Nanobody recognition of a Streptomyces carrier domain

An aspartate projects from a helix of the target, a carrier domain-containing protein from Streptomyces, placing a negative charge beside a nonpolar stretch of methionine, isoleucine and valine. A nanobody (VHH) is designed against this mixed surface and then edited step by step. All structures and binding outcomes described here are predictions of a structure model, and none comes from an assay. Numbering runs sequentially along each chain and follows no antibody scheme.

Target sequence: MTDHHTAPPEPTAPGRVRAVVTEEWSGALGLPRSPQLRGDEDFFEIGGNSMQAIVMLDRIGARLAVEPSVEALYLDGTLDALVEHCEDVVREEHRAGHVTGGRDTGPR

Starting nanobody: EVQLVESGGGLVQPGGSLTLSCAASGFTVSDNPIAWYRQAPGKKRELVAGILTSGATLYMDSVKGRFTISRDNAKNSVYLQMNSLRAEDTAVYYCATQIPREELGEDSGDDVDLWGQGTLVTVSS

Backbone model:
């Protein structure tokens, strides 16, 4: 019998997904590191372009070791929605557990 | 210097297929995300498809299921396979990337957008 720690620890601490996404969002848009970031503004409406979005998603994916969906960004391009999407993707990768040897850390 | 060169455009009938190529020089294609864009006459340039450094791919809804992006690292190139072409796919197609400022030897400033000169695809009967 296991207690409240039955699931393996998540590889990503709470709040790290938001921190990574927020950092890359700000970098992509050339925004200052300001407390004025609004979670409800759309990436494209505040001046982001698709190139910036692709580079942002590429960097987020590399840092979180996941593959975020561009489709999700185009459905709801707000920072909050992107964070939620990335949290869902990270959670799915954790649950999948990489049970096969098909995804290992290859040499580099 | 760094550049992207598109090729493979042409005239094709509706329902036909074309493969576009995007050759990169001056930087490694697998170290940067690469995207295909298109611009129809009188329209804004729009994203079509992209490939991330991980190899993950993305597609806009208008082309999903019909277009496939791929990368050949040995040829330092990206491809766009276009199937089931429609008149609405008529456009100049561009490949593009963003070169990180670190690759340009700068500690600050904006990353630089790099675009090819484009290749025309005409879908007409």
């Amino acid at each position: 019998m296991t207690d409240h720690h039955t699931a393996p620890p998540e590889p990503t601490a709470p709040g790290r997904v938001r921190a990574v996404v927020t950092e890359e969002w700000s970098g992509a848009l050339g925004l200052p590191r300001s407390p004025q970031l609004r979670g409800d503004e759309d990436f494209f409406e505040i001046g982001g372009n698709s190139m910036q979005a692709i580079v942002m998603l590429d960097r987020i994916g590399a840092r979180l070791a996941v593959e975020p969906s561009v489709e999700a960004l185009y459905l709801d391009g707000t920072l909050d929605a992107l964070v939620e999407h990335c949290e869902d993707v990270v959670r799915e990768e954790h649950r999948a557990g990489h049970v096969t040897g098909g995804r290992d850390t290859g040499p580099r | 210097e760094v550049q992207l060169v598109e090729s493979g455009g042409g005239l094709v009938q509706p329902g036909g297929s074309l493969t576009l190529s995007c050759a990169a020089s001056g930087f490694t294609v697998s170290d940067n995300p690469i995207a295909w864009y298109r611009q129809a006459p009188g329209k804004k340039r729009e994203l079509v498809a992209g490939i991330l450094t991980s190899g993950a791919t993305l597609y806009m809804d208008s082309v999903k299921g019909r277009f496939t992006i791929s990368r050949d690292n040995a040829k330092n190139s990206v491809y766009l396979q276009m199937n089931s072409l429609r008149a609405e796919d008529t456009a100049v197609y561009y490949c593009a990337t963003q070169i990180p400022r670190e690759e340009l030897g700068e500690d600050s400033g904006d990353d630089v957008d790099l675009w090819g000169q484009g290749t025309l695809v005409t879908v007409s009967s």

The aspartate is target D58. Binder T53, in CDR2, hydrogen-bonds to it through both backbone and side chain, while binder L52 rests against it. P33 in CDR1 covers target I54, V55 and D58, and binder L58 meets target I54 and V70. From CDR3, Q98 lies against target M51 and V55, and D111 forms a salt bridge with target R59.

The nanobody framework also takes part. Its Y37 hydrogen-bonds to target S50 and the backbone of M51, its L47 contacts target S50, I54 and Y74, its M60 touches target Y74, and its K64 pairs with target E71. Each step is made on, and compared with, the working design, meaning the best one so far.

Step 1 combines T97M and D111Q in CDR3, and the pair is predicted to be neutral. Methionine only grazes target M51, as threonine did. Glutamine gives up the salt bridge to target R59 and keeps just a faint contact, which suggests that this ion pair contributes little. Neither edit is kept.

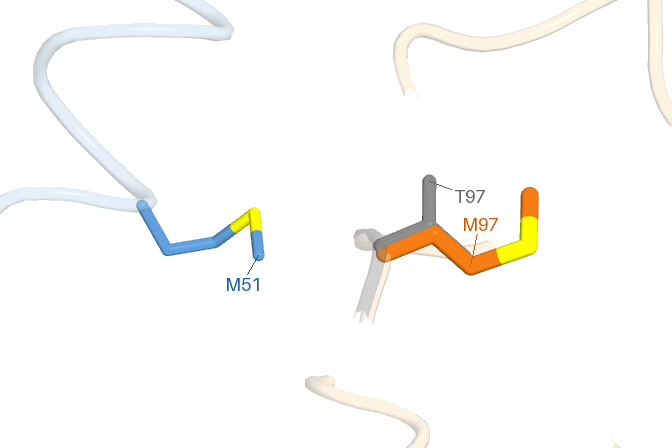
T97M is shown beside target M51, with the old side chain in gray, the new one in orange and the target in blue. These views use one predicted model apiece and draw its polar contacts as dashes; the discussion ignores those that don't recur across predictions.

Step 2 makes T53K, and predicted binding is much weaker. The model can no longer place the nanobody reliably. A lysine near target D58 might seem attractive, but it removes the short hydroxyl-bearing side chain that hydrogen-bonds to the aspartate. Close fit probably matters more here than opposite charge, and T53 stays.

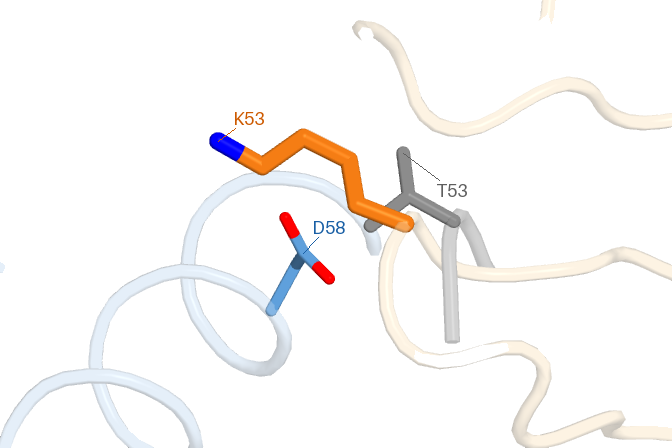
T53K is shown with target D58.

With D111E in step 3, predicted affinity is essentially unchanged. Glutamate retains the charge but makes no lasting contact with the target, so the salt bridge to target R59 is again lost at no evident cost. Exposed ion pairs often gain little over the same charges solvated by water. The working design keeps D111.

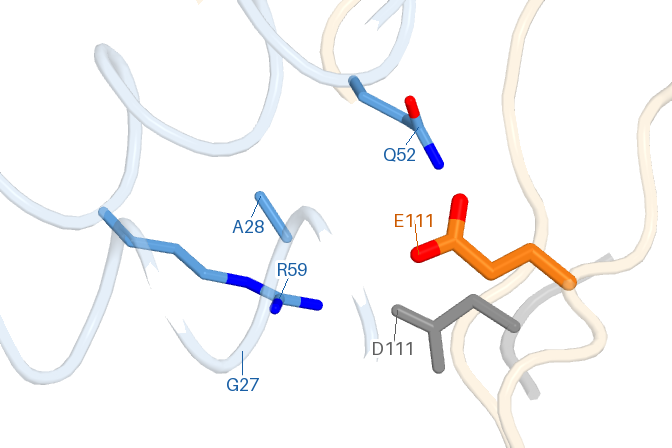
D111E is shown with target G27, A28, Q52 and R59.

Step 4 introduces A56R in CDR2, which is predicted to be strongly deleterious. Alanine only brushes target E67, whereas arginine lies against target D58 and forms a salt bridge with it. These new contacts do not explain the loss, although a long side chain reaching for an aspartate already engaged by binder T53 may disturb the fit. The edit is dropped.

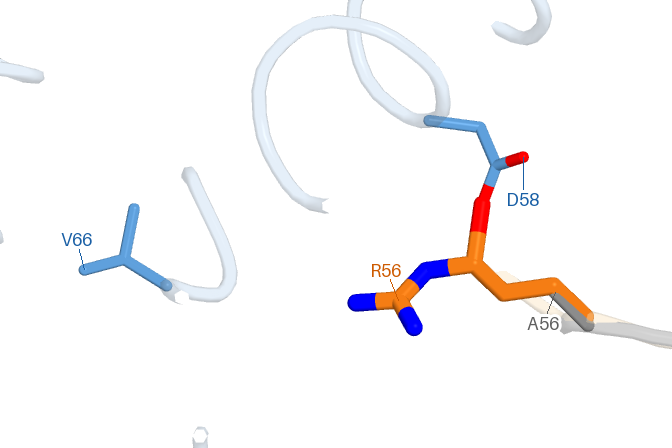
A56R is shown with target D58 and V66, with the old binder laid onto the new pose.

Step 5 pairs T53K with Q98F, and by the model the variant is far less likely to bind. The original side chains engage target D58 and target M51 and V55, respectively, but the variant has no dependable pose to compare. Since T53K does similar damage alone, the phenylalanine cannot be judged. Both edits are discarded.

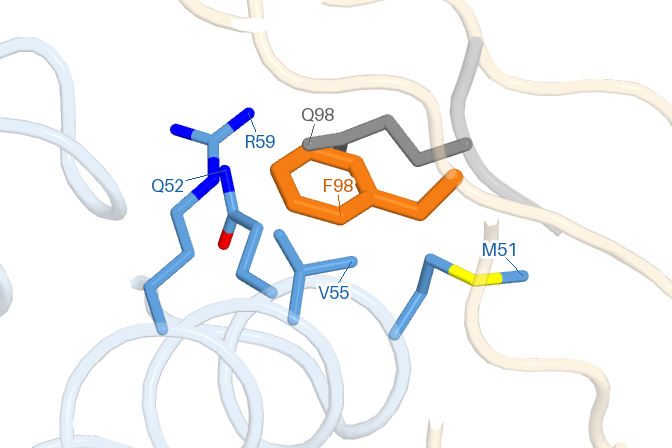
Q98F is shown with target M51, Q52, V55 and R59, with the variant laid onto the earlier design's pose.

In step 6, L52S and D113E together decrease predicted affinity. Serine scarcely reaches target D58, against which leucine was packed, while binder position 113 trades a glancing contact with target M51 for one with N49. Lost packing at position 52 seems the likelier cause, though the edits are not separated. The working design is unchanged.

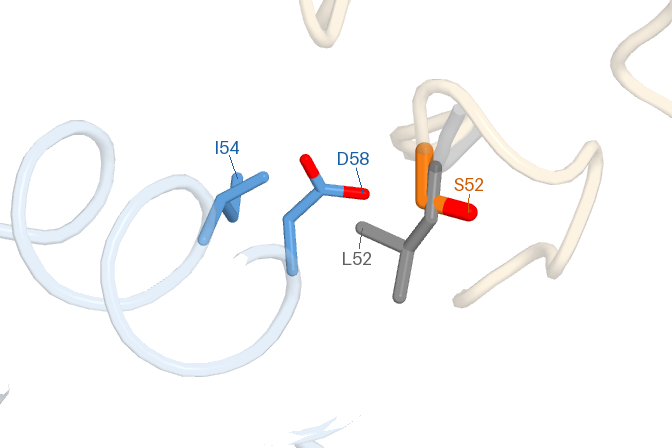
L52S is shown with target I54 and D58.

Step 7 tries L52R, which leaves the design about level by the score. In place of leucine's contact with target D58, arginine makes a salt bridge to target E67 and a hydrogen bond to the backbone of P68. The new polar contacts may roughly repay the lost packing. With no net gain, leucine remains.

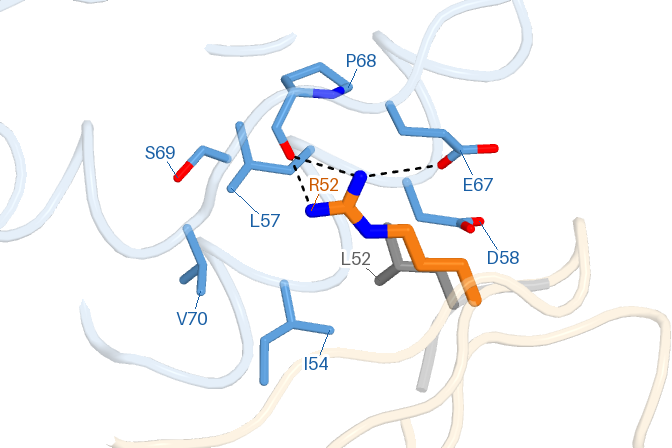
L52R is shown with target residues including I54, D58, E67 and P68.

Step 8 makes A96V at the base of CDR3, and predicted affinity decreases sharply. Valine presses against target M51, which alanine hardly touched, but binder Y37 loses its hydrogen bond to target S50 and binder P33 loses contact with target I54. The branched side chain may act as a wedge, gaining a local contact while lifting others away. It is not kept.

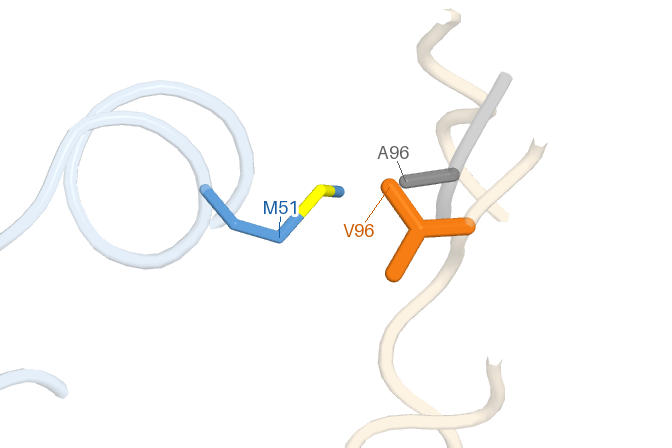
A96V is shown with target M51.

P33K and A56R, combined in step 9, give a design far inferior by the score. No reliable complex emerges. Lysine replaces a compact ring lying across target I54, V55 and D58 with a flexible, charged chain, plausibly a poor match for that largely nonpolar spot. However, A56R is very harmful alone, so the share of P33K is unknown. Neither is carried forward.

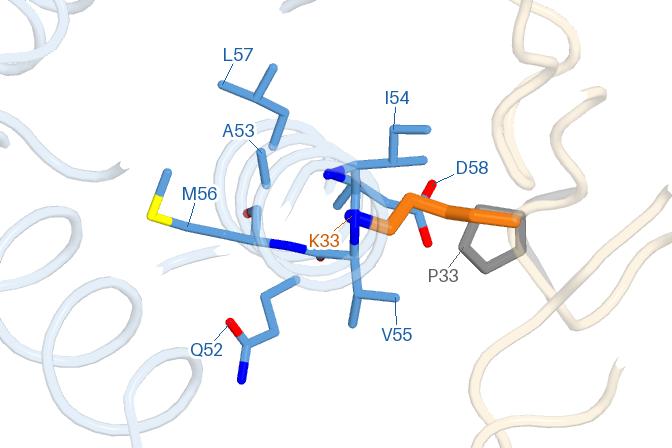
P33K is shown with target residues Q52 through D58, with the variant laid onto the earlier design's pose.

Step 10 brings T53Y, and predicted binding is far weaker. The model finds no convincing placement for the nanobody. Tyrosine has a hydroxyl, as threonine does, but carries it at the far end of a large ring, where it probably cannot reproduce the close hydrogen bonding to target D58. Like lysine, it appears too long for this position, and threonine is retained.

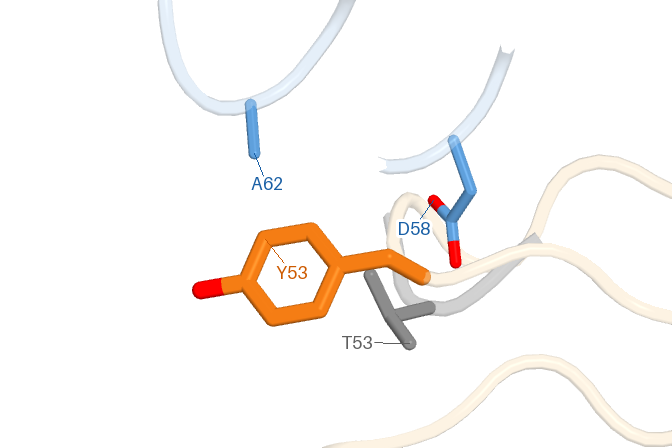
T53Y is shown with target D58 and A62.

Step 11 joins P33K to P100D, a combination predicted to be highly deleterious. Binder P33 sits on the target helix, whereas P100 in CDR3 only skims target R59, and without them the pose becomes uncertain. Both variants containing P33K have fared badly, which casts suspicion on it without isolating it. Removing either proline could also loosen a loop. Both prolines stay.

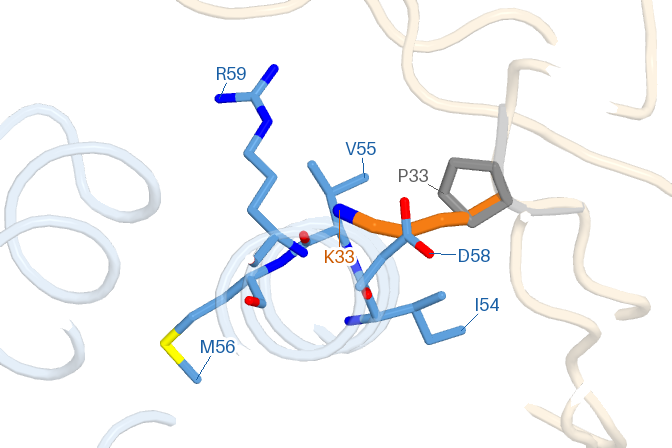
P33K is shown with target I54, V55, M56, D58 and R59, with the variant laid onto the earlier design's pose.

After T97N in step 12, the nanobody is much less likely to bind, by the model. Asparagine has the same marginal contact with target M51 as threonine, but binder Y37 no longer rests against target S50. The local contacts offer little explanation. Since methionine was tolerated here in step 1, the more polar asparagine may support the base of CDR3 less well. The edit is set aside.

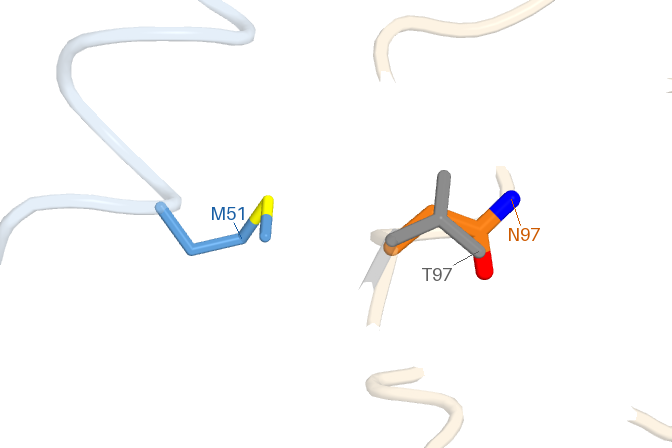
T97N is shown with target M51.

Step 13 makes A35V in CDR1, with no clear change in predicted binding. Valine settles against target I54, which alanine only just reached. There seems to be room for the extra methyl groups, unlike at binder position 96, but the added contact brings no evident benefit. The starting nanobody remains the working design.

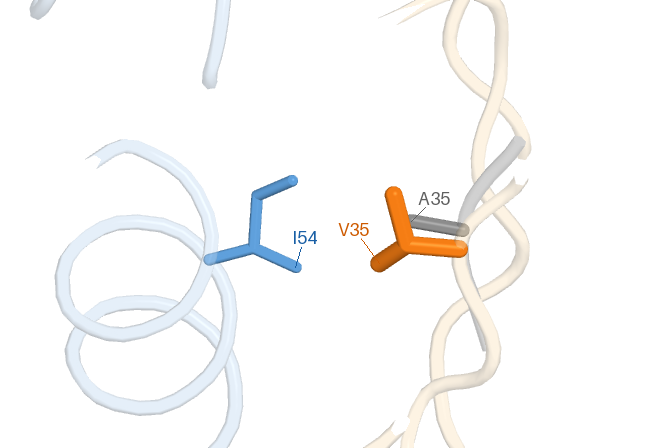
A35V is shown with target I54.

In step 14, L52F and S54D in CDR2 are together predicted to be neutral. Phenylalanine maintains the contact with target D58 and extends to target I54. Meanwhile the new aspartate, replacing a serine that lightly touched target D58 and E67, puts a negative charge close to E67. Better packing and charge repulsion may be cancelling each other. The pair is not adopted.

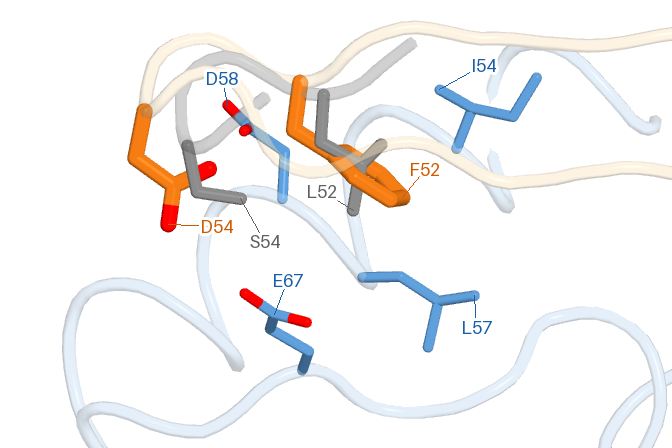
L52F and S54D are shown with target I54, L57, D58 and E67.

Step 15 makes L52F alone, and predicted affinity increases. Where leucine met only target D58, the ring spreads over target I54, L57 and D58, a broad nonpolar face well suited to this side of the helix. This apparently outweighs the loss of packing between binder Y37 and target S50, and between binder M60 and target Y74. The comparison also implies that S54D was a liability in step 14. The L52F variant becomes the working design.

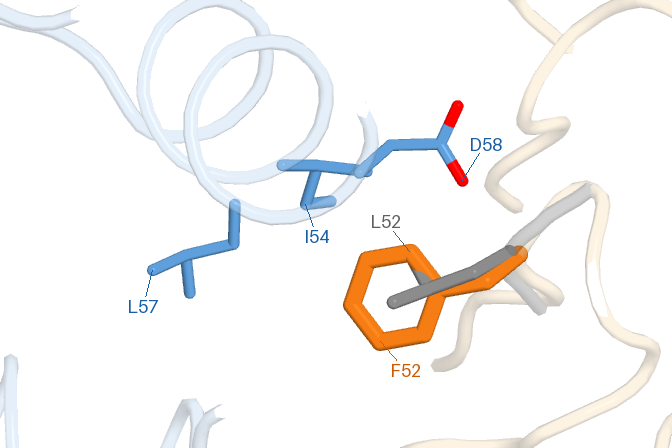
L52F is shown with target I54, L57 and D58.

Step 16 adds D111E and D113Q, and predicted binding stays about the same. This time glutamate preserves the salt bridge to target R59. Glutamine comes just within reach of target N49 and M51, where aspartate had no persistent contact, while binder Q98 slips off target V55. These small changes bring no net advantage, and neither edit is retained.

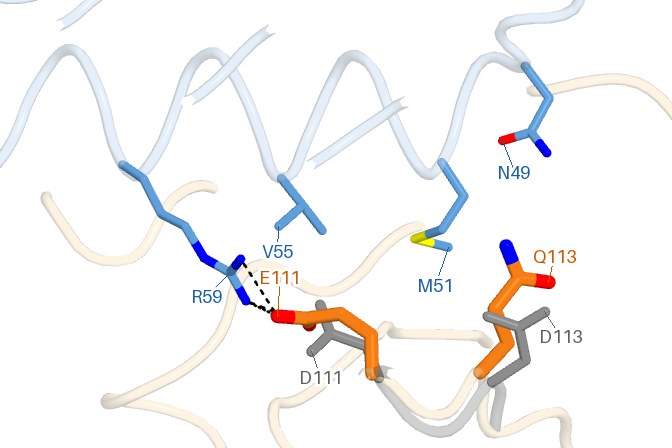
D111E and D113Q are shown with target N49, M51, V55 and R59.

With F52A and D111T in step 17, predicted affinity decreases steeply. The edits remove both the ring covering target I54, L57 and D58 and the charge paired with target R59, and the model settles on no trustworthy pose. Because that salt bridge was dispensable earlier, the missing ring is the more probable cause, though threonine at position 111 is not tested alone. The working design stands.

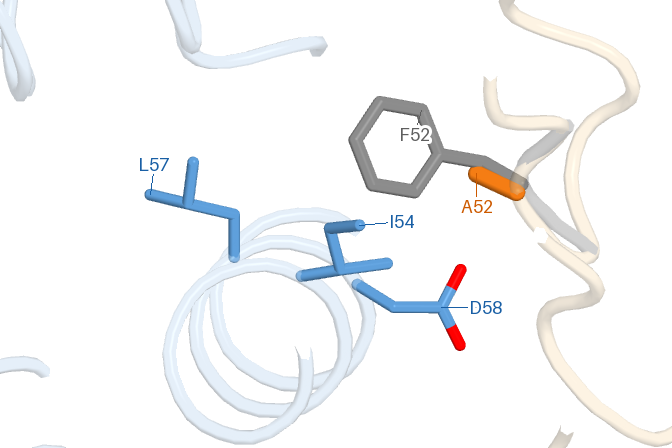
F52A is shown with target I54, L57 and D58, with the variant laid onto the earlier design's pose.

Step 18 combines L58F with D113Q, and predicted binding is stronger. Phenylalanine contacts target I54 and V70, as leucine did, but offers a larger surface. Glutamine lies against target M51, a nonpolar neighbour that may suit an uncharged side chain better than the disengaged aspartate. Binder Y37 and M60 regain their packing against target S50 and Y74, respectively, and binder A56 now meets target E67. D113Q brought no gain alongside D111E, which hints at a role for the ring, but neither edit is isolated. Both are carried forward.

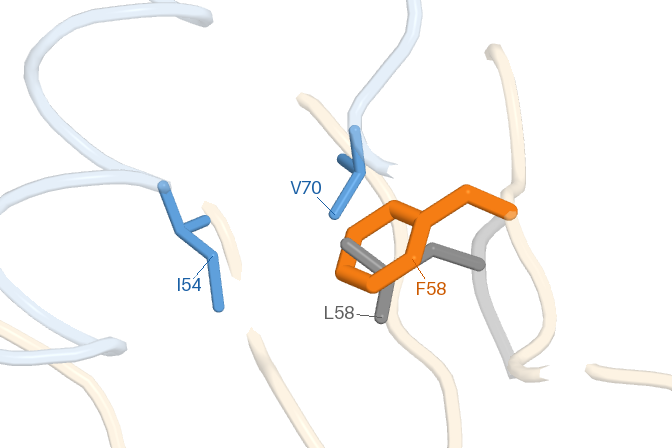
L58F is shown with target I54 and V70.

The best design overall therefore carries L52F, L58F and D113Q. It is far superior to the starting nanobody by the score, and its interface is modelled with confidence. In this complex binder F52 also reaches target V70, and binder S54 hydrogen-bonds to target E67. A possible repulsion remains between binder D61 and target E71, the glutamate that pairs with binder K64.

Final nanobody: EVQLVESGGGLVQPGGSLTLSCAASGFTVSDNPIAWYRQAPGKKRELVAGIFTSGATFYMDSVKGRFTISRDNAKNSVYLQMNSLRAEDTAVYYCATQIPREELGEDSGDDVQLWGQGTLVTVSS

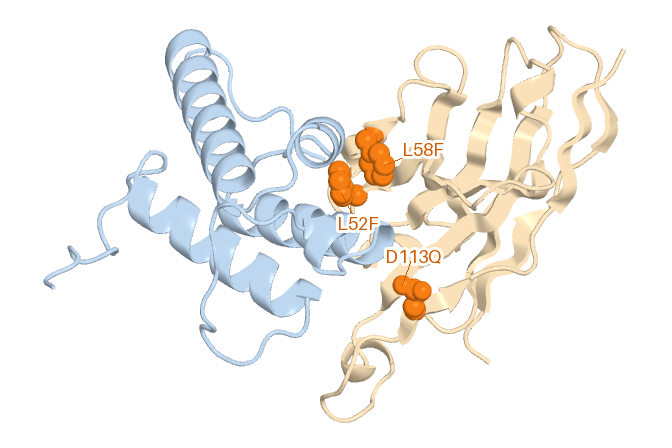
The whole final complex is shown with the target in pale blue, the binder in pale orange and the side chains that differ from the start as orange spheres.

The predictions favor a binder that meets target D58 with short-range hydrogen bonds and covers the adjoining I54, L57 and V70 with broad nonpolar side chains. On this nanobody, that means threonine at position 53, phenylalanine at 52 and, on less direct evidence, phenylalanine at 58 and a compact proline at 33. Binder Q98 and Q113 supply uncharged contacts around target M51. Framework Y37, L47, M60 and K64 complete the modelled interface, although no edit tests them, while the salt bridge from binder position 111 appears optional.

The predictions disfavor long side chains at binder position 53, arginine at 56, valine at 96, asparagine at 97 and a negative charge at 54, beside target E67. Paired edits also argue against a small side chain at binder position 52 or lysine at 33. Offering the target's aspartate a positive charge is not enough: the model prefers added packing around it that leaves the existing hydrogen bonds in place.